# Fitting a minibinder to the Prop effector

A phenylalanine projects from a helix of the Prop effector of Pectobacteriaceae, offering a nonpolar surface on which a binder can rest. Our starting design, a 67-residue minibinder, approaches it with helices 1 and 3.

Target sequence: MMTENTRTVLRLKRATVSTATTSGHVTADTSRATEKTSNKQNRKNRKKLERLVSLWPDAFNLENPRPLAIGIDKAMAADIERRQLSGAGSLRFSLGLYVHRSAYIKALAAGGQRYDLNGNPQGDVTAEQQERARAQRKQKKALRTEDAKCD

Starting binder sequence: SEYIRRELQRIMDFFMNLEGGTISDAEFRSHMRTLDRLMRMARGSARLRYNVLFMKYMVETYKHGHF

This is the structural model for those sequences.
């Protein structure tokens, strides 16, 4: 057996550093190269998100996300340990990808109930949390506008 | 920039090895200072700025429980 241990972690580190979202602001030749690289990275990130959904299908839904219970990161870590799942760091990164998708931040901004790893209601999105989500959306939007002018 | 990529990787490595621990106030301030510097250095690249912003949100989310 020729296993060197941390190969999965290394691949995840590369994927996270290489995360880039394609925008509509590139030139024709640069657009094609940038979009091709972004599409490859998007597929890698999509596979990470799909694994997250496959492991906890009652909690994660890429198309129609619902707010997650506070402490979901700790609940997930405990479940990873209990089930002896490989790639805890990878799954931690995947949770980060998930909660920073615009669809998820939009769900937080809309408010309502929070749900645990089993899809059961646990807590609510507070008004403060909704406002923070709205500010995050606004900040990301403003930064994209500023970058487009400065690029 | 290779420097920006290396610094982002260093913060990612910290994050990957955090195994149930919490981010201390000192660690948080140190990472945020680095990420703010990287944001300024990345002014010429929308791709790098988005990567830095993502890492800022990641650190903030796990520090404050903002899931």
């Amino acid at each position: 057996m020729m296993t060197e241990n941390t190969r999965t972690v290394l691949r995840l580190k590369r994927a996270t550093v290489s995360t880039a979202t394609t925008s509509g602001h590139v030139t024709a030749d640069t657009s094609r190269a940038t979009e091709k690289t972004s599409n490859k990275q998007n597929r890698k990130n999509r596979k990470k998100l799909e694994r997250l959904v496959s492991l906890w299908p009652d909690a994660f839904n890429l198309e129609n996300p619902r707010p997650l219970a506070i402490g979901i990161d700790k609940a997930m870590a405990a479940d990873i340990e209990r089930r002896q799942l490989s790639g805890a760091g990878s799954l931690r990164f995947s949770l980060g990808l998930y909660v920073h998708r615009s669809a998820y931040i939009k769900a937080l901004a809309a408010g309502g109930q929070r749900y645990d790893l089993n899809g059961n209601p646990q807590g609510d999105v507070t008004a403060e949390q909704q406002e923070r989500a709205r500010a995050q959306r606004k900040q990301k939007k403003a930064l994209r506008t500023e970058d487009a002018k400065c690029d | 920039s290779e420097y920006i990529r290396r610094e982002l990787q260093r913060i990612m490595d910290f994050f990957m090895n955090l195994e149930g621990g919490t981010i201390s106030d000192a660690e948080f301030r140190s990472h945020m200072r680095t990420l703010d510097r990287l944001m300024r250095m990345a002014r010429g690249s929308a791709r790098l700025r988005y990567n830095v912003l993502f890492m800022k949100y990641m650190v903030e989310t796990y520090k404050h429980g903002h899931f």

That residue, target Phe93, meets binder Met12, Met16, Phe54 and Met58. Helix 3 also runs past target His100, Lys140 and Asp147, while the binder's tail reaches target Asp73. All structures and changes in binding here are computed, not measured.

## Helix 1 and the following loop

The first mutant, Met12Arg in helix 1, is predicted to bind better and becomes the running best. Arginine lies against target Phe93 as methionine did, while the binder shifts and its Tyr50 leaves target Arg144. A long side chain with a charged tip may suit this spot, though the contacts do not explain the gain.

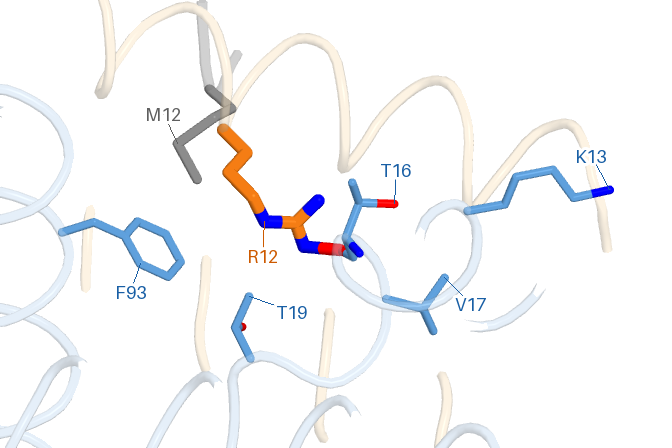
Met12Arg, with the old side chain in gray, the new one in orange, and target residues, including Val17 and Phe93, in blue. The close-ups each come from a single predicted structure, whose polar contacts are dashed; a bond that most other predictions lack is treated as absent in the text.

Thr22Asp, in the loop, ranks about level with the running best and is set aside. Threonine only grazes target Lys74, whereas aspartate forms a salt bridge with it. The cost of taking both charges out of water may offset their attraction.

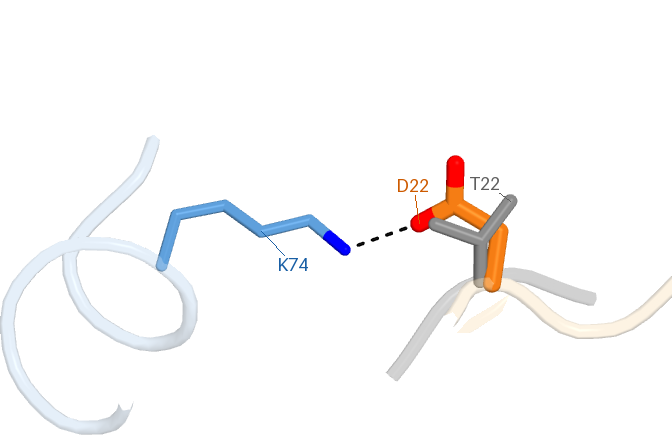
Thr22Asp beside target Lys74.

## Helix 3 and the tail

Arg49Lys leaves the ranking essentially unchanged, so arginine stays. Lysine keeps the contact with target Leu143 but loses a salt bridge to target Glu146. Binder Tyr50 gains hydrogen bonds to the target backbone at Lys140 and Arg144, which may compensate.

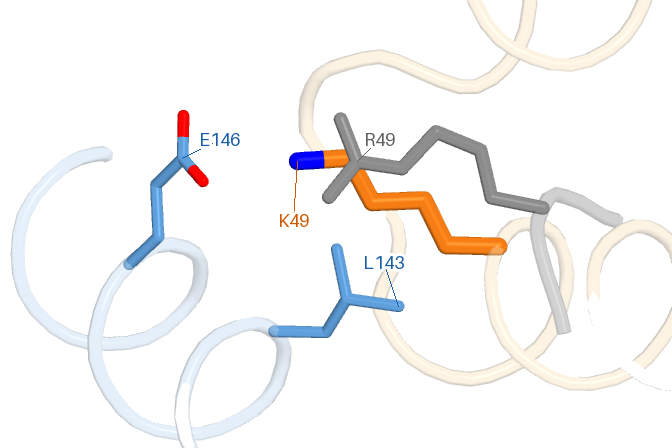
Arg49Lys with target Leu143 and Glu146.

With Phe54Met and Tyr57Trp together, the modelled interface improves, and both are carried forward. Position 54 trades target Phe93, Gly96, Leu97 and His100 for Lys140. Tryptophan retains tyrosine's contacts with target His100, Gln136 and Lys140, and packs against Gln139 in place of a hydrogen bond. As the binder resettles, its Arg47 pairs with target Asp147. The broader ring plausibly covers this patch better, but this mutant cannot divide the credit.

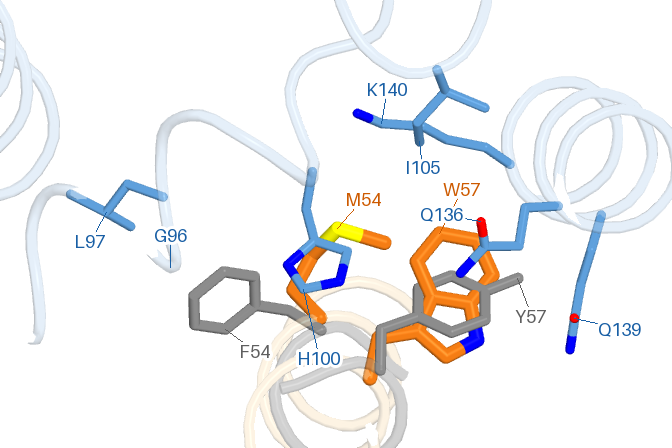
Phe54Met and Tyr57Trp among target residues including Leu97, His100, Gln139 and Lys140.

The mutant combining Trp57Arg with Phe67Tyr ranks far lower, and neither substitution is kept. Arginine hydrogen-bonds to target His100 and Gln139 but gives up the packing against Lys140, whose positive charge may repel it. Binder Thr61 also stops packing against target His100. In the tail, tyrosine makes the same contacts as phenylalanine, so suspicion falls on position 57.

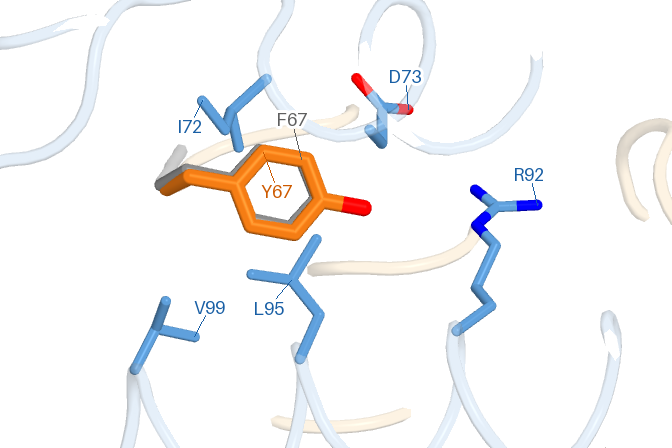
Phe67Tyr with target Ile72, Asp73, Arg92, Leu95 and Val99.

## Helix 1 and the amino terminus

Phe15Leu is computed to be favorable and joins the running best. Phenylalanine's contact is a backbone hydrogen bond with target Arg92; leucine instead rests against target Phe93. In the shifted complex, binder Glu19 and Gly21 make backbone hydrogen bonds with Arg92, while Leu18 and Tyr62 lose theirs. The smaller, branched side chain may let helix 1 sit more comfortably by the target's ring.

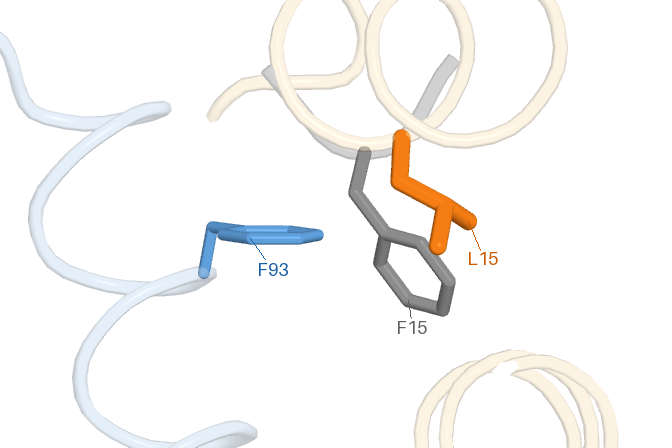
Phe15Leu next to target Phe93.

Glu7Lys makes no appreciable difference to predicted binding and is dropped. Neither side chain holds a lasting contact with the target, which probably explains why even a charge reversal matters so little.

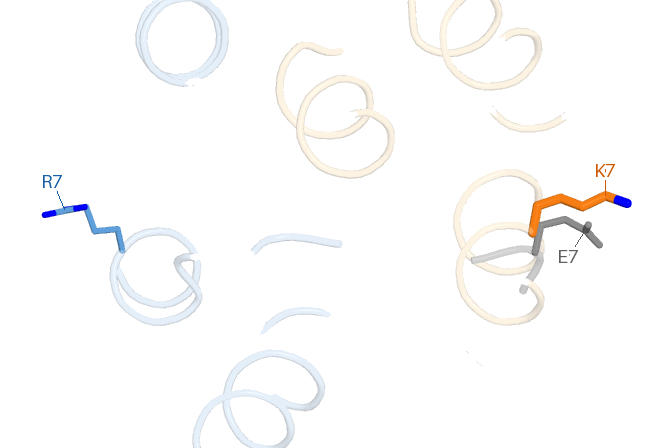
Glu7Lys and target Arg7.

Met16Glu ranks alongside the running best, which keeps methionine. Glutamate still touches target Phe93, and exchanges contact with target Ser90 for a salt bridge to Lys48. The charge pair may simply balance the loss of nonpolar surface.

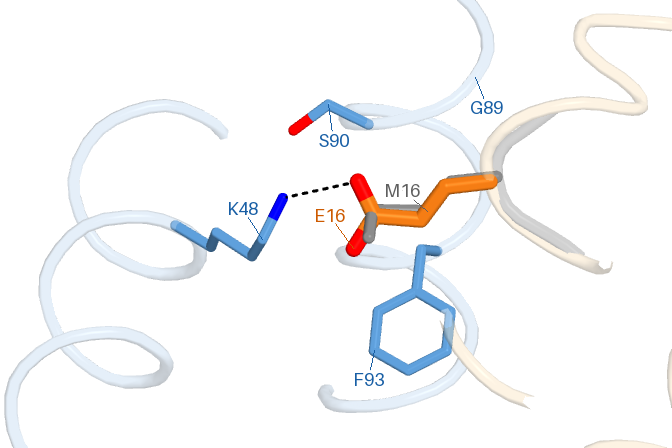
Met16Glu with target Lys48, Gly89, Ser90 and Phe93.

Together, Arg5Gln and Glu7Tyr are computed to be neutral and are not retained. Glutamine stays against target Thr37 without arginine's hydrogen bond to Thr34, and position 7 still finds no steady partner. Elsewhere, binder Arg12 gains a hydrogen bond to target Gln41 as binder Arg47 loses its salt bridge.

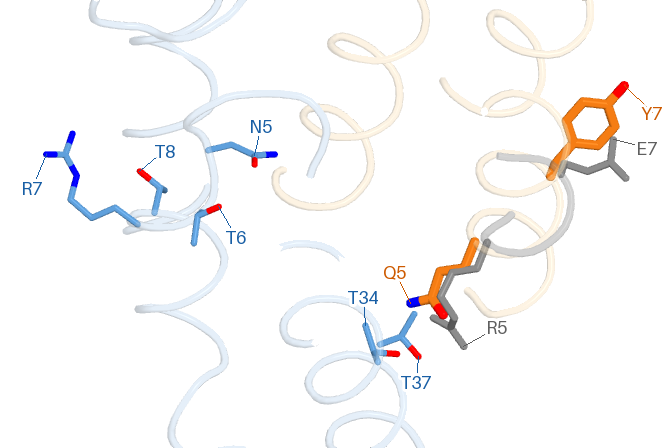
Arg5Gln and Glu7Tyr with target residues including Arg7, Thr34 and Thr37.

## Along helix 3

When Ser1Tyr is paired with Arg47Val, the modelled interface deteriorates, so the running best stands. Serine only brushes target Thr30, and tyrosine has no stable contact. Valine touches target Thr34 but cannot replace arginine's salt bridge to Asp147, and binder Ala46 and Tyr50 come away from target Glu146 and Arg144. Loosening of this whole stretch is a plausible cause, although neither substitution is tested alone.

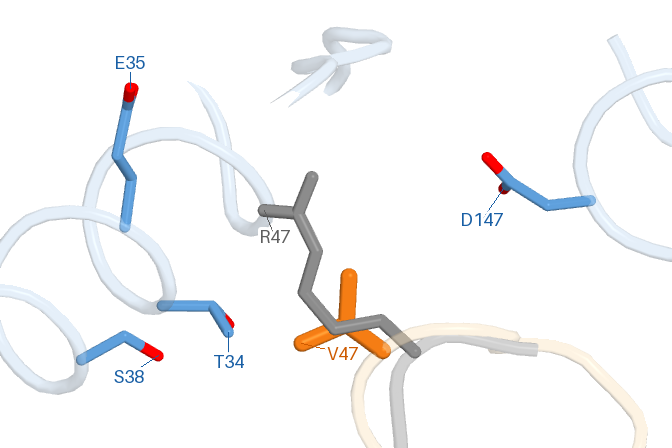
Arg47Val with target Thr34, Glu35, Ser38 and Asp147.

Trp57Tyr with Met58Phe is predicted to bind worse and is discarded. Tyrosine goes back to hydrogen-bonding with target Gln139 instead of packing against it. Phenylalanine keeps methionine's contacts with target Phe93, Gly96 and Leu97 and adds His100, against which binder Thr61 no longer packs. The smaller ring at 57, the stiffer side chain at 58, or both could be responsible.

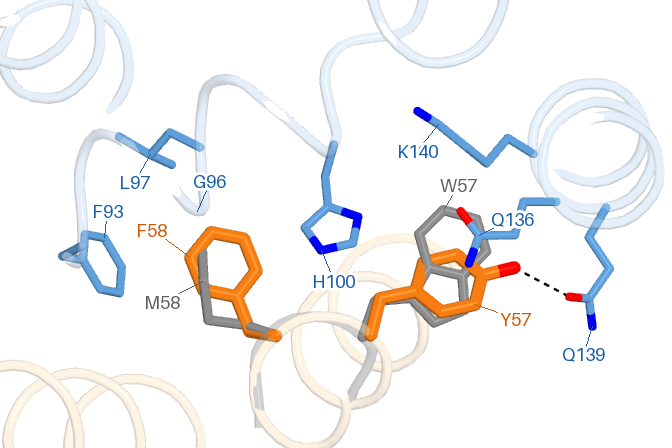
Trp57Tyr and Met58Phe among target residues including Phe93, His100 and Gln139.

Met54Tyr ranks lower than the running best, and methionine remains. Tyrosine adds a hydrogen bond to target Lys140 but loses contact with target Met2. The binder moves, its Arg47 loses the salt bridge to target Asp147, and its Arg49 switches there from Glu146. A rigid ring may fit less easily here than a flexible chain.

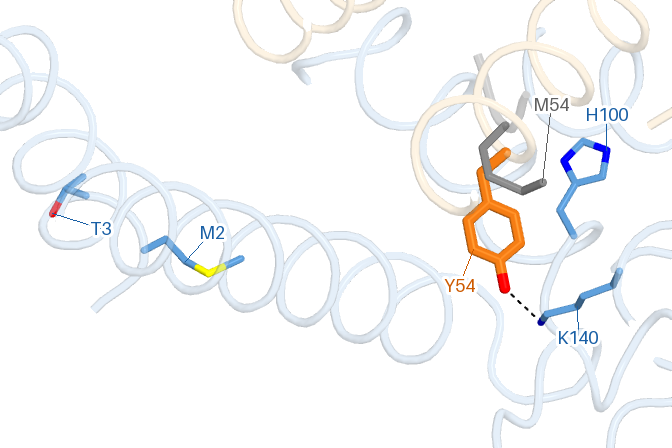
Met54Tyr with target Met2, Thr3, His100 and Lys140.

Trp57Thr is computed to be unfavorable and is not adopted. Threonine reaches only target His100, whereas tryptophan also spans Gln136, Gln139 and Lys140. This mutant isolates position 57, and suggests that the large ring matters because it bridges separate stretches of the target.

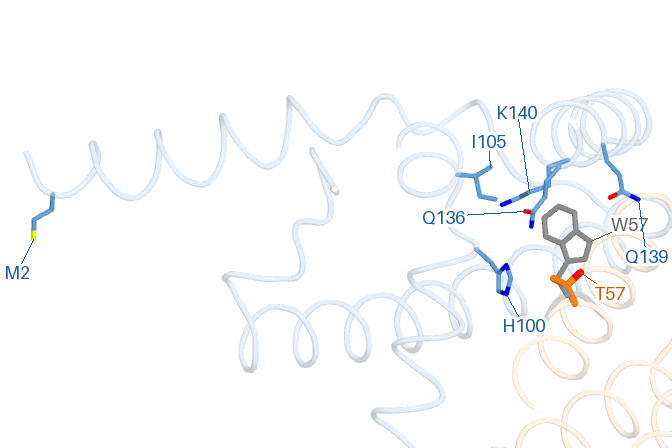
Trp57Thr with target residues including His100, Gln136, Gln139 and Lys140.

Predicted binding holds steady with Asn51Arg, so asparagine stays. A glancing contact with target Met2 gives way to a hydrogen bond with target Ser38, and binder Arg12 engages target Gln41. As at position 22, an added polar contact does not by itself raise the ranking.

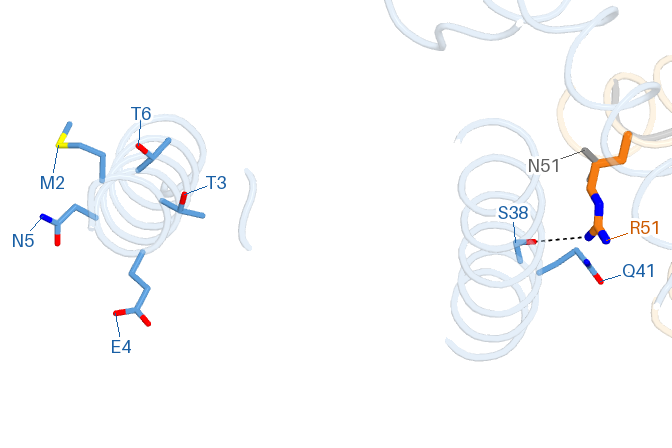
Asn51Arg with target residues including Met2, Ser38 and Gln41.

## The tail and helix 1

On its own, Phe67Tyr ranks about the same as the running best and is left out. Both rings touch target Asp73 and Leu95. Tyrosine swaps target Arg92 and Gly96 for Ile72 and Val99, and adds a hydrogen bond to Asp73 and a backbone one with Arg114. This tolerance points to Trp57Arg as the likely source of the earlier large drop, though that mutant lacked binder Leu15.

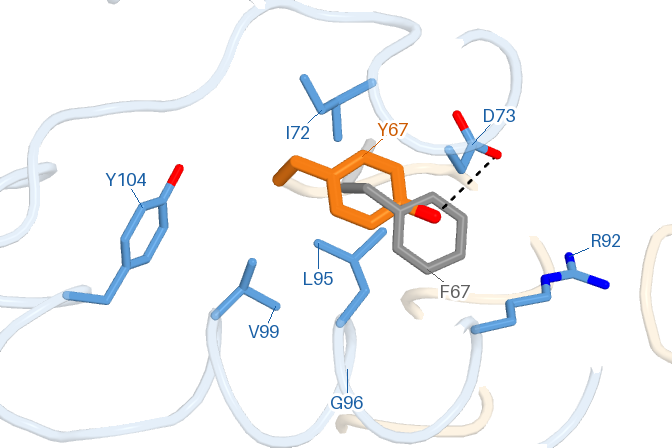
Phe67Tyr with target residues including Ile72, Asp73, Leu95 and Val99.

Arg12Lys is predicted to bind about equally well, and arginine is retained. Lysine leans on target Phe93 just as arginine does, consistent with a position that accepts either long, positively charged side chain.

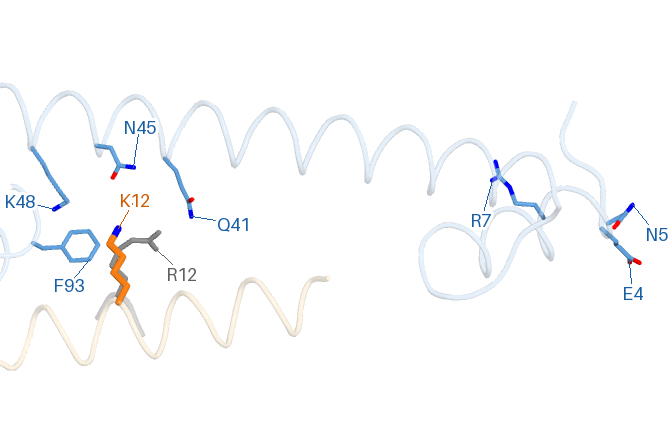
Arg12Lys with target residues including Gln41 and Phe93.

Glu2Tyr combined with Leu8Gln leaves the ranking much as it was, and the running best is unchanged. Neither helix 1 position engages the target consistently before or after, so their chemistry probably has little bearing on the interface.

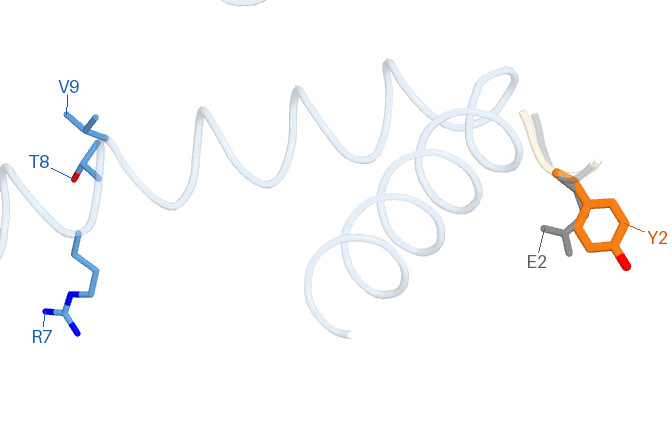
Glu2Tyr with target Arg7, Thr8 and Val9.

## The interface as a whole

The best design in the series carries Met12Arg, Phe15Leu, Phe54Met and Tyr57Trp. It ranks far higher than the start, and its interface is predicted with confidence.

Final binder sequence: SEYIRRELQRIRDFLMNLEGGTISDAEFRSHMRTLDRLMRMARGSARLRYNVLMMKWMVETYKHGHF

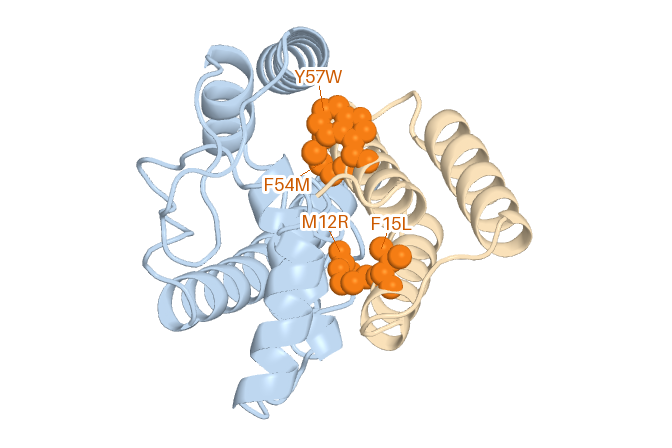
The whole final complex, with the target in pale blue, the binder in pale orange, and side chains that differ from the start as orange spheres.

The predictions favor a binder that surrounds target Phe93 using positions 12, 15, 16 and 58. Arginine or lysine suits 12, leucine outranks phenylalanine at 15, and 16 accepts methionine or glutamate. Methionine serves at 58, where phenylalanine is tested only in a pair.

On helix 3, they favor tryptophan at 57, spanning target His100 and Lys140, with a flexible methionine at 54. Arginines at 47 and 49 meet target Asp147 and Glu146, though lysine does as well at 49. In the tail, either phenylalanine or tyrosine at 67 can cover target Leu95.

The models argue against threonine at 57 and tyrosine at 54 and, less certainly because the evidence comes from pairs, against arginine or tyrosine at 57 and valine at 47. They offer little reward for extra polar contacts at 22 and 51, or for changes at 2, 7 and 8, which have no steady hold on the target.